Designing a minibinder against an ASCH domain-containing protein

The chemical problem at this site is competition with water. The target, an ASCH domain-containing protein from Bacillota, presents acidic and basic side chains mixed with tyrosines, and a binder has to make up for the hydration lost by each polar group it buries.

Target sequence: MMKHEMKLNNGPFKNIKNGTKTIELRLNDEKRQLLKIKDLIEFTNRETLEQLLVEIENLYHYPSFEELYKHFDKVAMGYKEDEGADPKDMEEYYSKEEQEKYGVLGIEIKKVR

Starting binder, 76 residues: VSAFERRLRRELARFMRERGRSIIPAEDFERWARIGRLAFDAVLKRLPPTSTPEEIRAAFREVVEDVANGDVGFPR

This is the structural model for those sequences.
């Protein structure tokens, strides 16, 4: 069991804290390839510096966010119920070339009690 | 576009020229334009217009390091 350090903006941080967001989305880059089921993640809120400890329940690999978005509820991924979820939202943050090179990762998390 | 915004663009260009390679692994340099845009947006939102050049450079360093570590600031 390892503990990983990651950062989040205030919005997704609050959604994980309140339990509505259970799937974190990342490129399967070199640092994410170290993640294992039952490892811990300590998220730091980039804006408030508050920290939250979660446990990895599952890791889901896909070739792209276009494919990943087909498998999860948008609210679980962090969208609002009245918001449209579009995998192209991720391309400003992770280019299509990066997605093809590394693959993408859905990280299912549960708060540590 | 404000005068502060133009100053930030100038400081970012200098930062990426001088310090970017030491922070971003060489194999990731293809990310330069995207990283610069994300860093600019983040710093513009965070810093007051009265920020000194040193404060601006420190903020860019922090943001670029975060992005290089996969903490790209996706708002969801």
């Amino acid at each position: 069991m390892m503990k990983h350090e990651m950062k989040l903006n205030n919005g997704p941080f609050k959604n994980i804290k309140n339990g509505t967001k259970t799937i974190e989305l990342r490129l399967n880059d070199e640092k994410r390839q170290l993640l294992k089921i039952k490892d811990l993640i300590e998220f730091t809120n980039r804006e408030t510096l508050e920290q939250l400890l979660v446990e990895i329940e599952n890791l889901y690999h896909y070739p792209s966010f276009e494919e990943l978005y087909k498998h999860f509820d948008k609210v679980a991924m962090g969208y609002k119920e009245d918001e449209g979820a579009d995998p192209k939202d991720m391309e400003e943050y992770y280019s299509k070339e990066e997605q093809e090179k590394y693959g993408v990762l859905g990280i299912e998390i549960k708060k540590v009690r | 576009v404000s005068a502060f915004e133009r100053r930030l663009r100038r400081e970012l260009a200098r930062f990426m020229r001088e310090r970017g390679r030491s922070i971003i692994p060489a194999e990731d340099f293809e990310r330069w334009a995207r990283i610069g845009r994300l860093a600019f947006d983040a710093v513009l939102k965070r810093l007051p217009p009265t920020s000194t050049p040193e404060e601006i450079r420190a903020a860019f360093r922090e943001v670029v390091e975060d992005v290089a570590n996969g903490d790209v600031g996706f708002p969801r």

All structures and binding outcomes here are computed, not measured. Each round mutates the baseline, meaning the best binder so far.

1. Glycine 70 to aspartate with arginine 76 to histidine is predicted to bind far less favorably than the baseline. In the binder's C-terminal loop, the Gly70 backbone hydrogen-bonds to target Arg26 and Tyr94, while Arg76 forms salt bridges with target Glu83 and Asp89. A shorter, mostly neutral histidine would probably lose those bridges, but the variant cannot be placed reliably, and neither mutation is tested alone. The baseline stays.

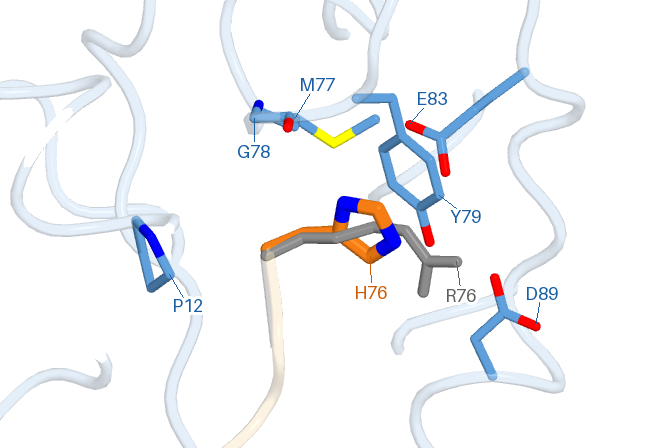
Arginine 76 to histidine near target Tyr79, Glu83 and Asp89, with the old side chain gray, the new one orange and target residues blue. These views use one predicted model apiece and draw its polar contacts as dashes; the discussion ignores those that don't recur across predictions.

2. With asparagine 69 to valine and glycine 73 to alanine, the predicted interaction is weakened. Binder Asn69, in helix 3, rests against target Lys31, and the backbone of loop residue Gly73 hydrogen-bonds to target Asn9. Valine suits helices poorly and alanine restricts a loop more than glycine, though the modelled complex is too uncertain to confirm either explanation. Both are dropped.

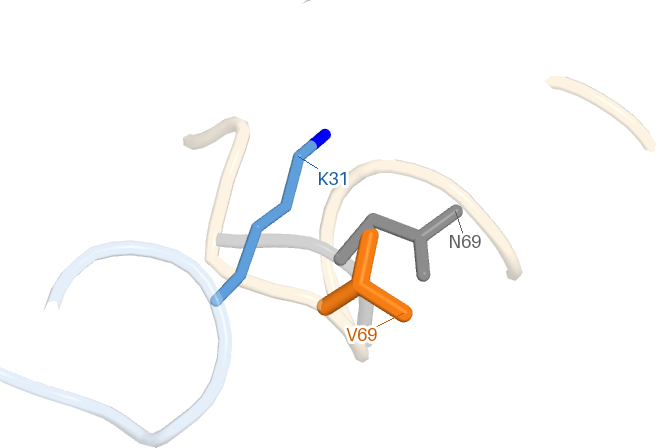
Asparagine 69 to valine beside target Lys31.

3. Swapping in threonine 50 to serine and proline 75 to arginine leaves predicted binding about the same. Loop position 50 has no lasting target contact either way. Binder Pro75 lies against target Tyr93, whereas arginine only grazes that ring and target Pro12, suggesting that the proline contact is dispensable. The baseline is unchanged.

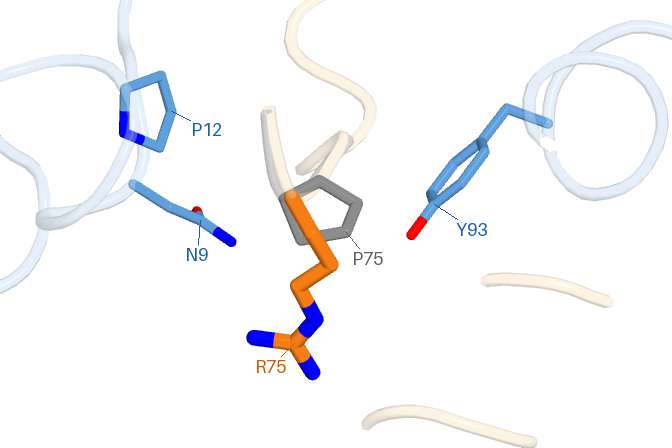
Proline 75 to arginine near target Asn9, Pro12 and Tyr93.

4. The variant with leucine 38 to glutamate, alanine 39 to leucine and valine 72 to tyrosine is computed to bind far more favorably. In binder helix 2, Glu38 keeps leucine's contact with target Tyr93 and adds a hydrogen bond, while Leu39 reaches target Arg46, which alanine did not. Loop residue Tyr72 lies against target Tyr94, as valine did, and gains a hydrogen bond to it through its own backbone. Better filling and polar pairing plausibly help, but the whole binder also shifts, so no single mutation gets the credit. This becomes the baseline.

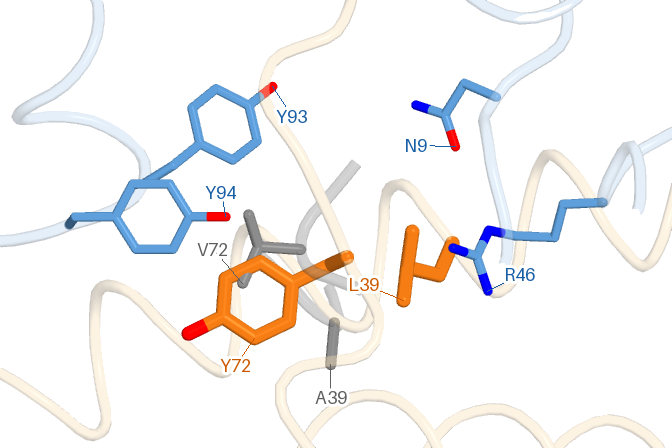
Valine 72 to tyrosine and alanine 39 to leucine, with target Asn9, Arg46, Tyr93 and Tyr94.

5. With methionine 16 to phenylalanine, glutamate 54 to alanine and glycine 70 to asparagine, the computed interaction is roughly preserved. Positions 16 and 54, in helices 1 and 3, do not engage the target. Binder Asn70 keeps glycine's current backbone bond to target Arg32 and adds a hydrogen bond to target Asp29. The added contact brings no net gain in this combination, and nothing is carried forward.

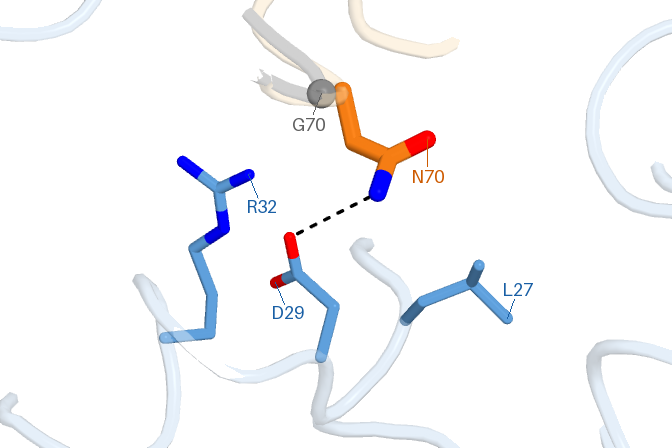
Glycine 70 to asparagine among target Leu27, Asp29 and Arg32.

6. Introducing tryptophan 32 to lysine with glycine 70 to asparagine boosts predicted binding. In helix 2, Trp32 only brushes target Glu98, whereas lysine forms a salt bridge with it. Binder Asn70 again hydrogen-bonds to target Asp29. Comparison with round 5 points toward the new charge pair, although lysine is never tested alone. Both mutations enter the baseline.

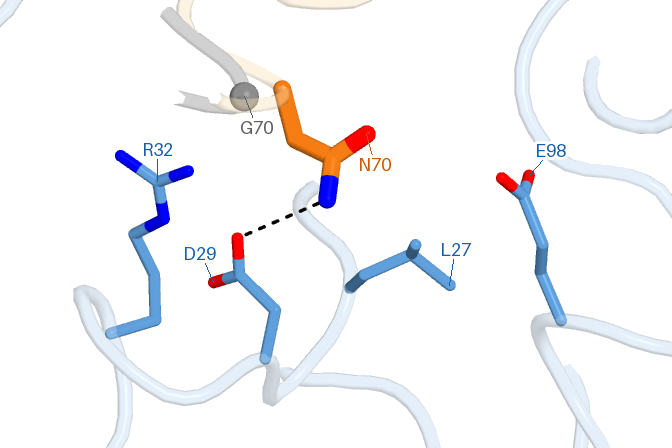
Glycine 70 to asparagine, with target Leu27, Asp29, Arg32 and Glu98.

7. Glycine 73 to tyrosine with phenylalanine 74 to tyrosine is expected to bind less favorably than the baseline. Binder Gly73 sits lightly against target Glu24, Arg26, Tyr93 and Tyr94, while its replacement leans on target Pro12. Binder Tyr74 keeps phenylalanine's contacts and adds a hydrogen bond to target Asp89. The contacts do not explain the loss, though the loop may need glycine's flexibility. Neither is kept.

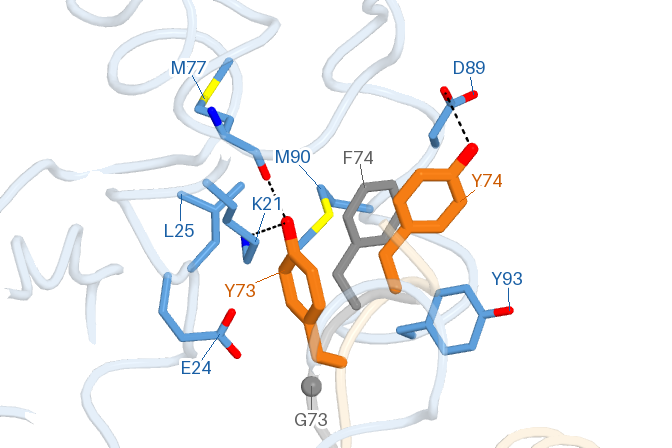
Phenylalanine 74 and glycine 73 to tyrosine, near target Glu24, Asp89, Met90 and Tyr93.

8. With arginine 46 to glutamate and arginine 76 to tryptophan, the predicted interaction is greatly weakened. The binder's Arg46, in helix 2, hydrogen-bonds to the backbone of the target's own Arg46 and lies against target Glu47 and Leu49. Glutamate retains only a glancing contact with the like-charged Glu47. Binder Trp76 spreads onto target Met90 and Tyr93 but gives up the salt bridge to target Glu83. Removing positive charge beside these acids is a likely cost, and the baseline stands.

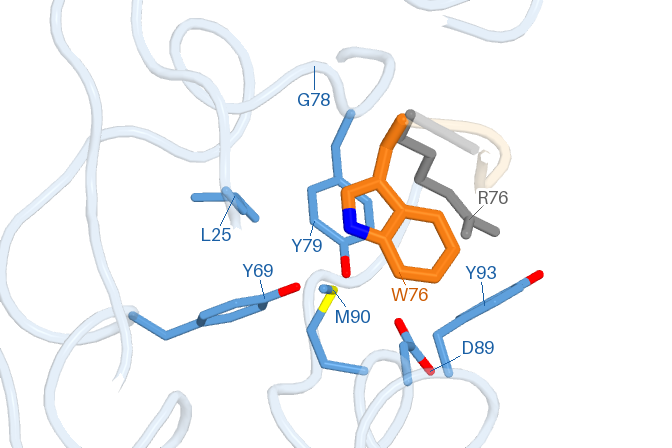
Arginine 76 to tryptophan among target Tyr69, Tyr79, Asp89, Met90 and Tyr93.

9. Swapping in arginine 34 to histidine and leucine 39 to tyrosine severely impairs computed binding. Arg34, in helix 2, holds target Glu92 through a salt bridge and a hydrogen bond to its backbone, and histidine loses both. Binder Tyr39 still meets target Arg46 and also reaches target Asn9. The lost arginine seems the likelier cause, though tyrosine's bulk may contribute. Both are discarded.

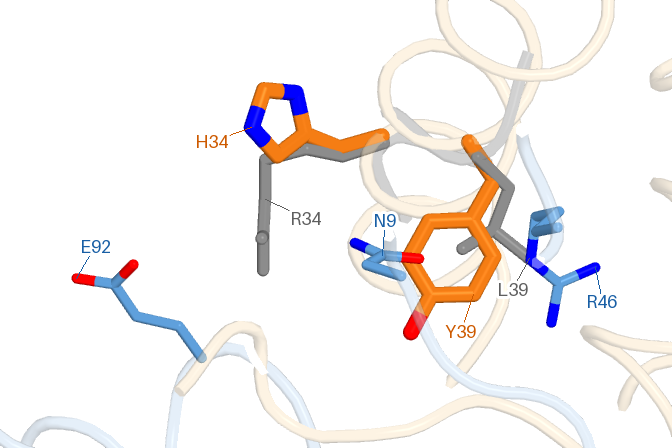
Leucine 39 to tyrosine and arginine 34 to histidine, with target Asn9, Arg46 and Glu92.

10. Lysine 32 to histidine with leucine 39 to methionine is predicted to bind less favorably than the baseline. Binder His32 hardly reaches target Glu98, so the salt bridge disappears, while Met39 meets target Arg46 as leucine does. Binder Glu38 also loses its packing against target Tyr93. Like round 6, this fits a preference for positive charge at position 32. The baseline stays.

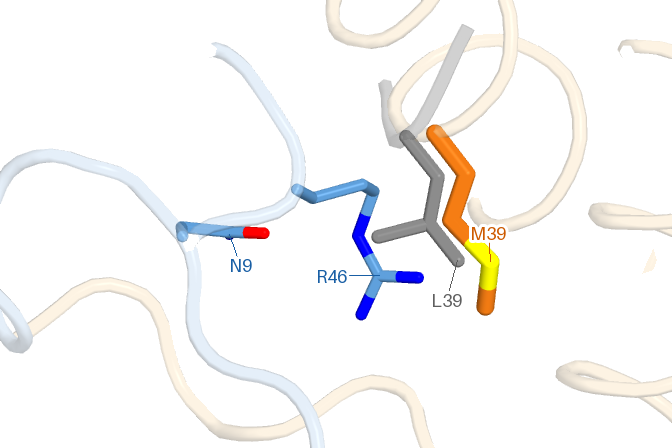
Leucine 39 to methionine near target Asn9 and Arg46.

11. With valine 43 to isoleucine and lysine 45 to arginine, the predicted interaction is essentially preserved. Both sit in helix 2, where position 43 still touches target Arg46 and position 45 still forms a salt bridge with target Glu47. Similar chemistry appears to do the same job, and neither mutation is adopted.

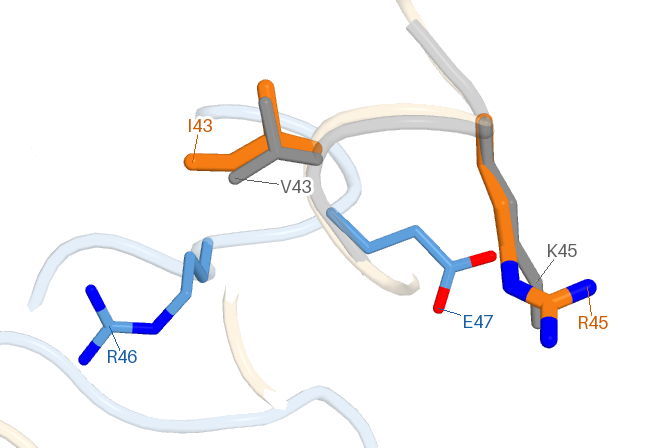
Lysine 45 to arginine and valine 43 to isoleucine beside target Arg46 and Glu47.

12. Introducing isoleucine 35 to phenylalanine, glutamate 38 to alanine and asparagine 70 to histidine sharply impairs predicted binding. Phe35, in helix 2, stays against target Tyr93, and binder His70 keeps a hydrogen bond to target Asp29 while reaching target Leu27 and Tyr102. Binder Ala38, however, loses all hold on target Tyr93, and binder Arg34 lets go of target Glu92. Those losses probably outweigh the new contacts. None is kept.

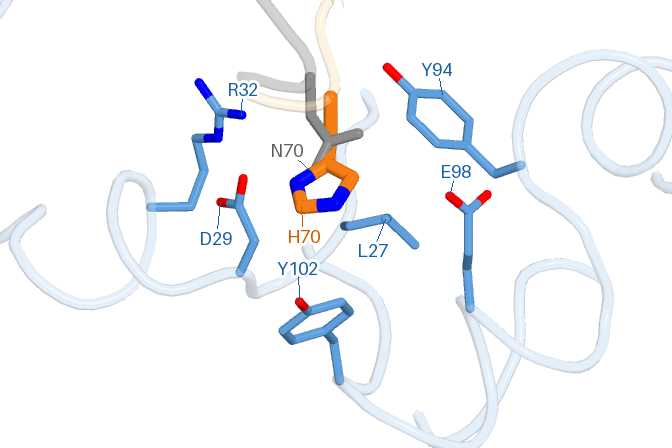
Asparagine 70 to histidine among target Leu27, Asp29, Tyr94 and Tyr102.

13. Arginine 34 to histidine with alanine 42 to tyrosine is computed to bind far less favorably. Tyr42, in helix 2, keeps alanine's contacts with target Arg46 and Glu47 and adds target Asn9, but binder His34 only skims target Glu92. This echoes round 9 and strengthens the case for arginine, although both rounds also add a bulky tyrosine. The baseline holds.

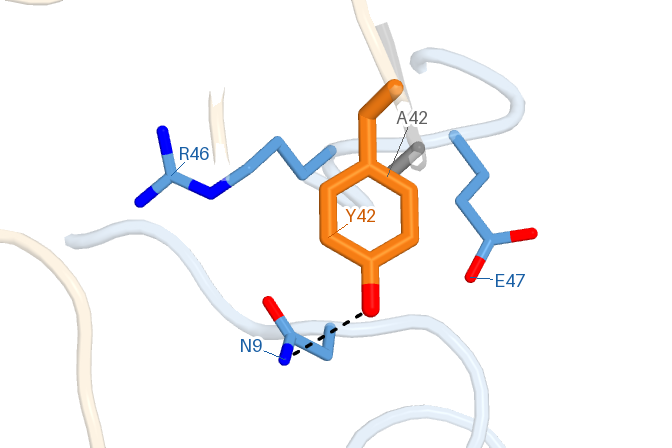
Alanine 42 to tyrosine near target Asn9, Arg46 and Glu47.

14. With arginine 31 to aspartate and aspartate 66 to glutamate, the computed interaction is greatly weakened. Arg31, in helix 2, pairs with target Glu98 and hydrogen-bonds to the backbone of target Tyr93. Asp66, in helix 3, bridges target Lys7 and Arg46. Charge reversal beside an acidic patch is the natural suspect, but the variant's placement is too uncertain to trace new contacts. Both are dropped.

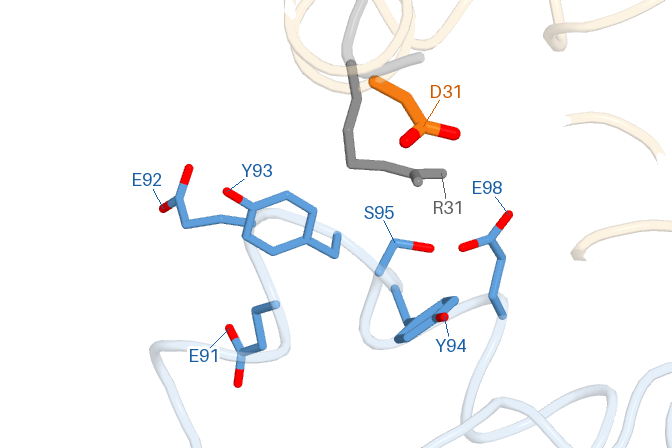
Arginine 31 to aspartate, laid onto the earlier design's pose, near target Glu92, Tyr93 and Glu98.

15. Swapping in tyrosine 72 to histidine and phenylalanine 74 to leucine impairs predicted binding. Binder His72 remains against target Tyr93 and Tyr94 but loses the hydrogen bond to the Tyr93 backbone. Binder Leu74 trades target Tyr79 and Asp89 for Leu25 and Tyr94. Larger aromatic side chains may fit this tyrosine-rich surface better, and the baseline keeps them.

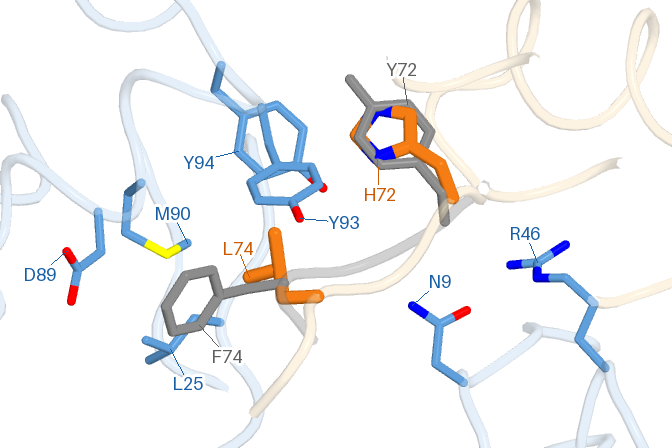
Phenylalanine 74 to leucine and tyrosine 72 to histidine, with target Leu25, Asp89, Tyr93 and Tyr94.

16. Asparagine 69 to aspartate with phenylalanine 74 to tyrosine is predicted to bind more favorably than the baseline. Binder Asp69 keeps its backbone bond to target Arg32 and gains a salt bridge with target Lys31, while binder Asp71 leaves target Lys31 and Arg32 for Lys7. Binder Tyr74 touches target Tyr79, Asp89, Met90 and Tyr93, just as phenylalanine does. The new charge pair is a plausible source of the gain, though it is not isolated. Both mutations are kept.

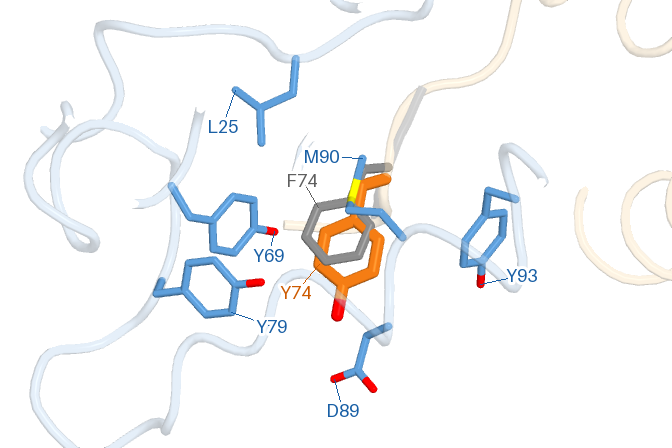
Phenylalanine 74 to tyrosine among target Tyr79, Asp89, Met90 and Tyr93.

The best design comes from round 16 and carries Lys32, Glu38, Leu39, Asp69, Asn70, Tyr72 and Tyr74. It is predicted to bind far better than the start, and its interface is modelled with confidence.

Final sequence: VSAFERRLRRELARFMRERGRSIIPAEDFERKARIGRELFDAVLKRLPPTSTPEEIRAAFREVVEDVADNDYGYPR

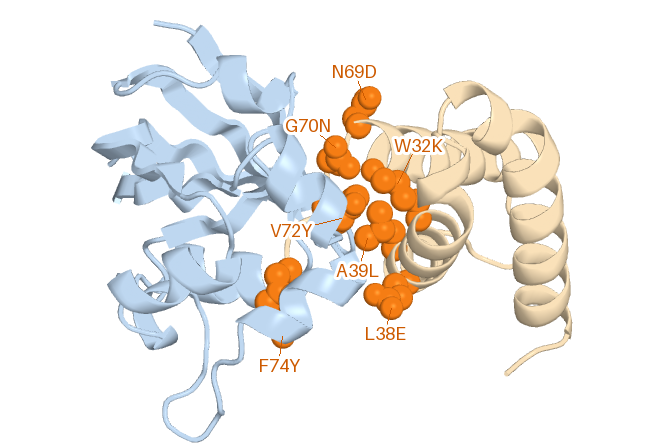
The final complex, with the target pale blue, the binder pale orange and side chains that differ from the start as orange spheres.

The predictions favor matching charge patch by patch. On helix 2, that means Arg31 and Lys32 facing target Glu98, Arg34 facing target Glu92, and basic residues at 45 and 46 near target Glu47. Toward the C-terminus, it means acids: Glu62 and Asp66 for target Lys7, Asp69 for target Lys31 and Asp71 for target Arg26, followed by a positive Arg76 for target Glu83.

Around target Tyr93 and Tyr94, they favor packing combined with hydrogen bonding, supplied by binder Glu38, Tyr72 and an aromatic ring at 74. Binder Leu39 covers target Arg46, and Asn70 offers a polar partner to target Asp29. Since mutations always come in groups, the cautions are inferences: avoid removing or reversing the positive charges at binder positions 31, 32, 34, 46 and 76, trimming Glu38 to alanine, or enlarging Gly73, and do not expect extra bulk to repay a lost salt bridge.